Designing a minibinder for a Nitrobacter Nudix hydrolase

A phenylalanine sits on a target strand whose backbone is open to pairing, beside a helix bearing leucine, methionine and asparagine. This site belongs to a Nudix hydrolase domain-containing protein from Nitrobacter, and its binder has 93 residues. All structures and binding effects here are computed, not measured.

Target sequence: MNNSYTREIAAALLIDVNGNVLLQQRDNIPHIIQPGKVGLFGGHREGEETFLECVVREIAEEISQHIPAERFQHLFSLDGADPEGPGGHLRGEFFVAYDVPTDALVITEGKLLIVLPDAIRKMQSKLTPTTLMAVNAFMSRQISPAGR

Starting binder: GKAFVFIFNYDDDGKLLLSTKADYTISDNGDPDTFDITVKVKVPESILEKDATLNVQFLLVENEAGNFKAKTSIVKITEPIIEVTEKFTLPKR

Predicted complex (target, then binder):
Amino acid sequence: MNNSYTREIAAALLIDVNGNVLLQQRDNIPHIIQPGKVGLFGGHREGEETFLECVVREIAEEISQHIPAERFQHLFSLDGADPEGPGGHLRGEFFVAYDVPTDALVITEGKLLIVLPDAIRKMQSKLTPTTLMAVNAFMSRQISPAGR
Amino acid sequence: GKAFVFIFNYDDDGKLLLSTKADYTISDNGDPDTFDITVKVKVPESILEKDATLNVQFLLVENEAGNFKAKTSIVKITEPIIEVTEKFTLPKR
């Protein structure tokens, strides 16, 4: 139901120029969602922006780098029970962006983790639920391994 | 189309106890514009508890570009074998 969502988010799996996955180490403090877990860069949709506009804005805010909308490939849409909140309904759009340069990144929230693709399987227990979902989708997208 | 189904569960401390890819079935549901994807989950004894839940992630391949239509179910564990179904819309022609 479109108007019954309790959260609307957009997030991106960022891939650097070397093919590594860029993730956010969340602070391990009480009272935040998923403390100490590893997550995607992204955030909540605001006002009348589209989900794509949301992810462009959130990435710019969180890594201090503007990645234009056409560089985000859609990965999956999510419409269902919220696996990260105290309940409720989540609507989310998840993207991939490739060739993100890491030389000049300035992370404004949490800490940057640069993860080899082969190492992600060994860190599944550290991922937030929506990040685990995005990784599952990304790894299943073998039908387009060279996608941009 | 092609689909992938993943099942996972976290304990009260946020530790991942289960993460696996599951077999599924696709079936008609009486609505010509939709179909069902069903997974039958055999709950491992190590997580078979009252009040525990499972997350079920359904990924339906939407096109050859590799885009997915996804749905998530959070299912209460009340018995050792649980059947979870999600409905998807057929692609337009």

Each mutant is compared with the parent sequence, meaning the best design so far. Mutations are always in the binder.

Is K50L bad news for binding? No, it is predicted to be good news, and L50 joins the parent sequence. Neither lysine nor leucine at this loop position steadily touches the target. Elsewhere, binder L59 and A70 gain contact with target N136 and L78, while binder F8 and Y10 lose target M133 and P129. Any benefit seems indirect, and the contacts leave its cause unclear.

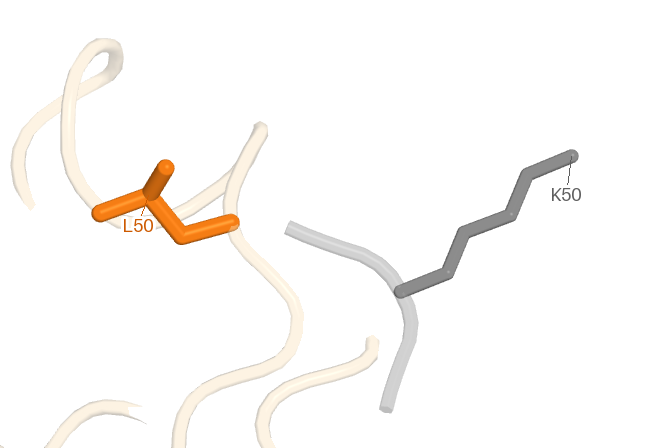
K50L, with the old binder laid onto the new pose and no target residue near enough to draw; close-ups show old side chains gray, new ones orange and target residues blue. Here and below, any dashes link polar atoms that lie close in one sampled model; the description keeps to bonds found in a majority of the models.

If F68Y were made, would binding suffer? Yes, severely, according to the prediction. F68, on the binder's sixth strand, pairs its backbone with target L75 and S77 and rests against A137 and R141. Tyrosine touches target F76 and A137 but loses R141 and the pairing, which also frays farther along the strand. The added hydroxyl may not fit.

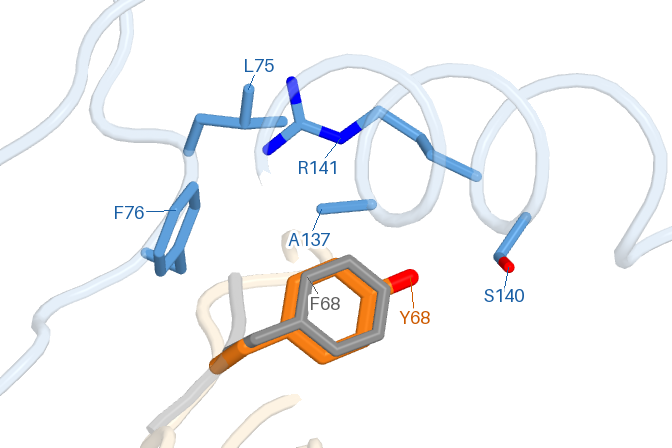
F68Y with target L75, F76, A137, S140 and R141.

Should we worry about F4Q? Yes, binding is predicted to worsen. On the first strand, a ring lying against target S140 gives way to an amide that hydrogen-bonds to it, and binder F68 loses its backbone bond to target L75. The polar link apparently cannot replace the ring's packing.

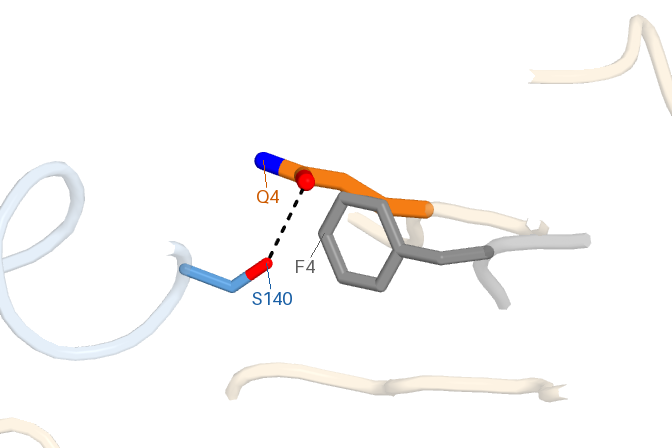
F4Q with target S140.

Does G14A spell trouble? Yes, the predicted loss is large. This loop residue keeps its backbone hydrogen bond to target K37, and the new methyl reaches target Q34 and P129, but binder F68 loses target R141. The loop may need glycine's flexibility or lack of bulk.

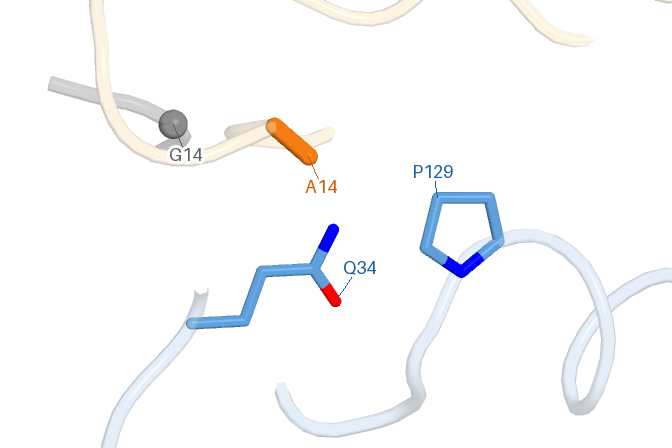
G14A with target Q34 and P129.

Would binding suffer with S19Y? Yes, it is expected to weaken. Serine on the second strand hydrogen-bonds to target Q124. Tyrosine trades that bond for one to target N136 and lies against Q124, L132 and N136. The extra contact does not pay, perhaps because the ring crowds the space.

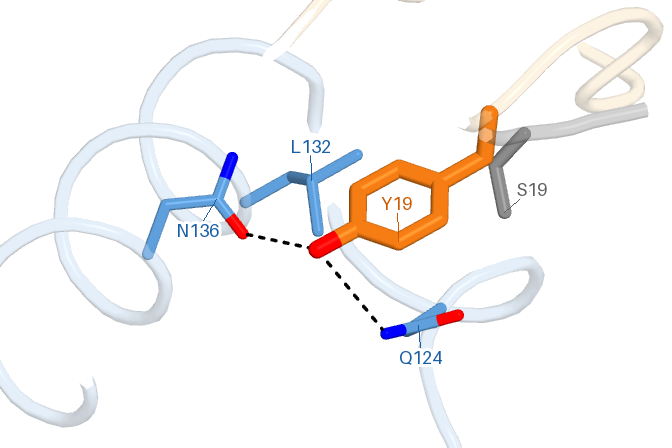
S19Y with target Q124, L132 and N136.

Is F8Y cause for concern? No, it should enhance predicted binding, and Y8 is carried forward. Phenylalanine on the first strand touches target L132. Tyrosine keeps that contact, adds target M133 and hydrogen-bonds to N136. The hydroxyl probably helps because it finds a partner while the ring stays against nonpolar side chains.

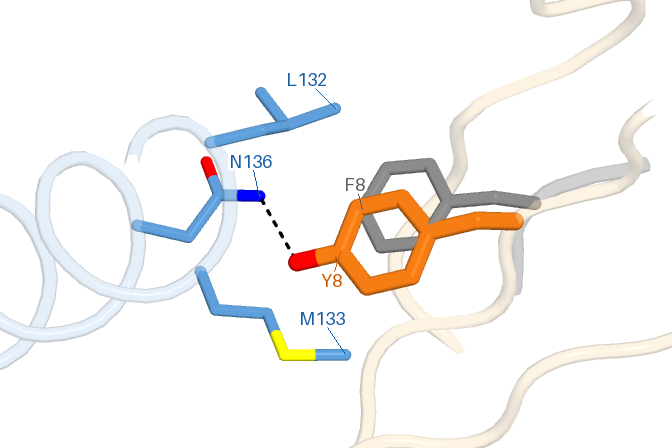
F8Y with target L132, M133 and N136.

Is S19N bad news? Yes, computed binding falls sharply. Like serine, asparagine hydrogen-bonds to target Q124, and it also touches L132, so the contacts do not explain the drop. Together with S19Y, it suggests that this position prefers a small side chain.

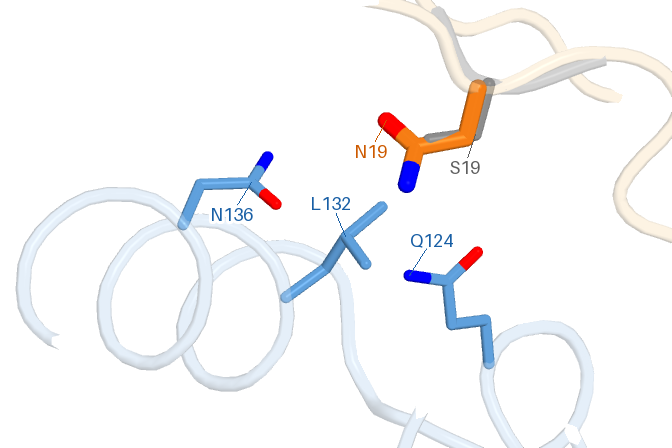
S19N with target Q124, L132 and N136.

If L59I were made, would binding suffer? Yes, it is predicted to suffer badly. Both isomers touch target A137 from the fifth strand, but binder N67, F68 and A70 lose links to target H74, L75 and L78. Branching nearer the backbone may nudge the neighboring strand out of place.

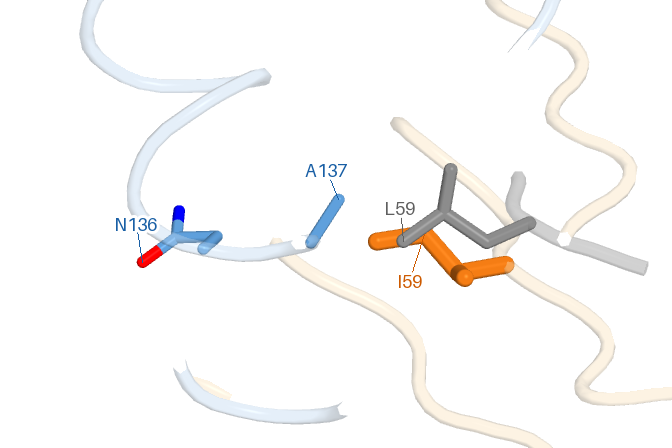
L59I with target N136 and A137.

Should F68T worry us? Yes, modelled binding worsens. In the current parent sequence, F68 touches target L75, F76, A137, S140 and R141. Threonine retains only the F76 contact and the backbone pairing with S77. It seems too short to bridge the target's strand and helix.

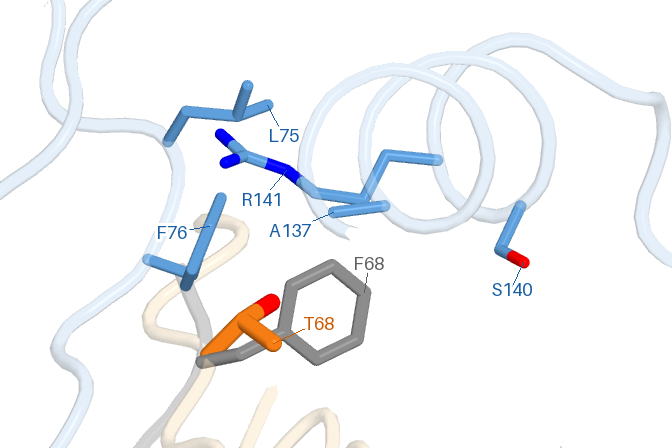
F68T with target L75, F76, A137, S140 and R141.

Does F68L harm binding? Yes, greatly, in the prediction. Leucine preserves the backbone pairing with target L75 and S77 and touches F76 and A137, yet gives up packing against L75, S140 and R141. Being hydrophobic appears insufficient, and phenylalanine's broad, unsubstituted ring seems to fit best.

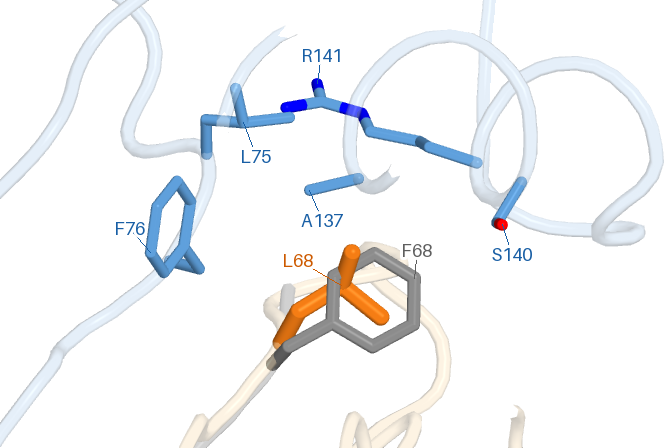
F68L with target L75, F76, A137, S140 and R141.

Would binding suffer with Q57T? Yes, a steep decline is predicted. Glutamine on the fifth strand leans on target M133 and hydrogen-bonds to its backbone. Threonine still touches M133 but loses the bond, and binder Y8 loses its own to target N136. The shorter side chain probably leaves this spot underfilled.

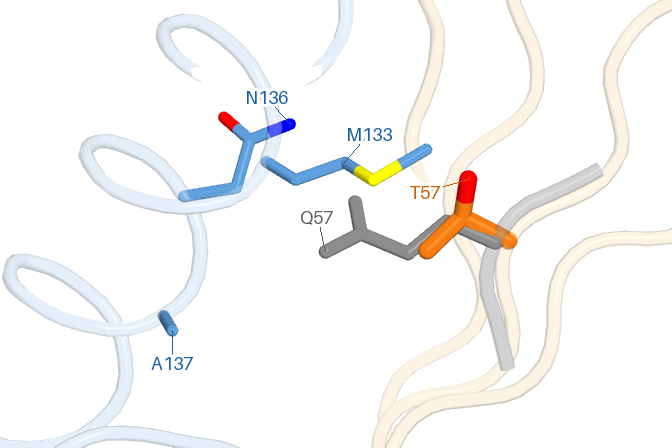
Q57T with target M133, N136 and A137.

Might L59K wreck binding? Yes, the prediction is far worse. Leucine sits against target A137, whereas the lysine mutant yields no reliable bound structure, so its contacts are unknown. Burying a charge on a nonpolar patch is a plausible cause.

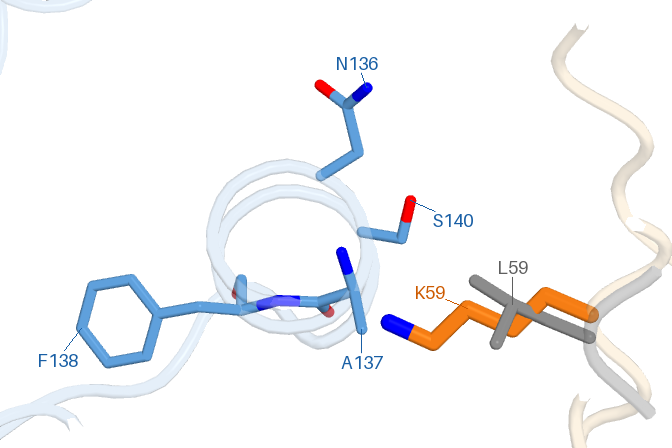
L59K, laid onto the earlier design's pose, with target N136, A137, F138 and S140.

Is S73A bad news? No, it is predicted to be neither good nor bad, and the parent sequence keeps serine. Either residue on the sixth strand only grazes target A81, so the hydroxyl seems to contribute little.

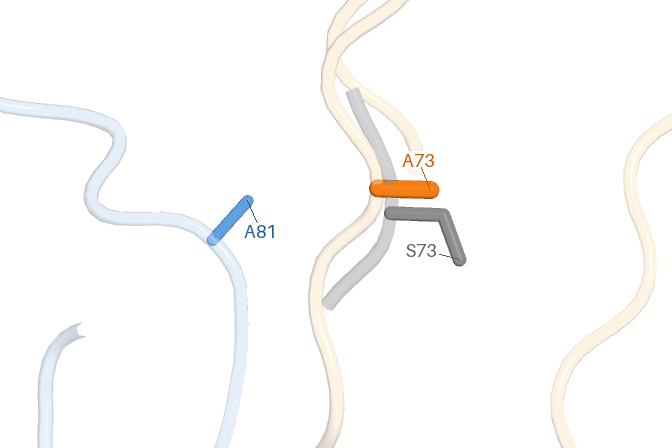
S73A with target A81.

If Q57F were made, would binding suffer? No, predicted binding actually improves, and F57 enters the parent sequence. The hydrogen bond to the backbone of target M133 disappears, but the ring contacts both M133 and target F76, and binder L59 now reaches F76 too. Filling this nonpolar space seems to outweigh the lost bond.

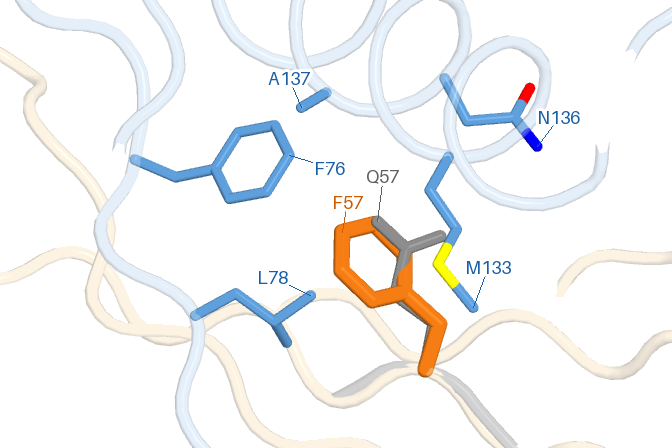
Q57F with target F76, L78, M133, N136 and A137.

Should we be uneasy about F57Y? Yes, binding is predicted to worsen greatly. Tyrosine keeps target M133 but loses F76, as does binder L59, while binder F68 and T72 lose packing against target L75 and L78. Unlike at binder position 8, the hydroxyl finds no partner on the target and probably disturbs the nonpolar cluster.

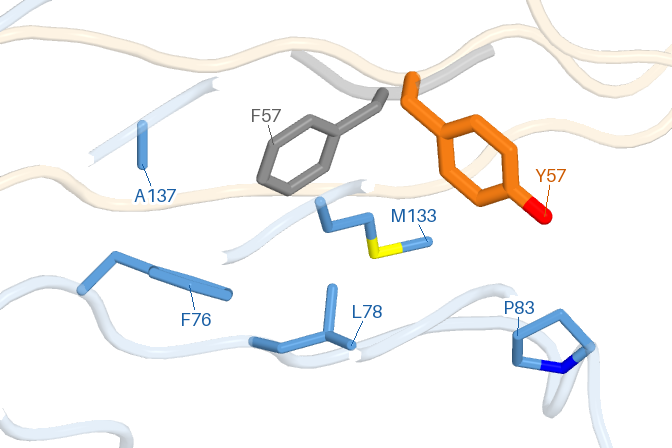
F57Y with target F76, L78, P83, M133 and A137.

The best design overall is K50L+F8Y+Q57F, with a confidently modelled interface and far better predicted binding than the start.

Final binder: GKAFVFIYNYDDDGKLLLSTKADYTISDNGDPDTFDITVKVKVPESILELDATLNVFFLLVENEAGNFKAKTSIVKITEPIIEVTEKFTLPKR

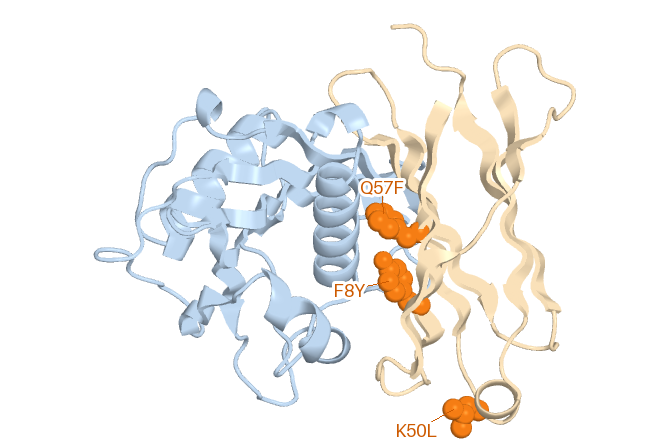
The final complex, target pale blue and binder pale orange, with side chains that differ from the start as orange spheres.

The predictions favor a binder whose F68, A70 and T72 pair backbones with the target strand from L75 to A81, with hydrophobic side chains between that strand and the helix. They favor phenylalanine at binder 57 against target F76 and M133, leucine at 59 against F76 and A137, and phenylalanine at 68 reaching toward R141. Along the helix, they prefer binder F4 on target S140, binder Y8 bonded to target N136 and a small binder S19 bonded to target Q124. In the binder's loops, glycine is preferred at 14, and leucine at 50 for unclear reasons.

The changes to avoid, on these predictions, are tyrosine or smaller side chains at binder 68, tyrosine or threonine at 57, charge or branching near the backbone at 59, glutamine at 4, and added bulk at 14 or 19. A new hydrogen bond appears most useful when the existing packing survives.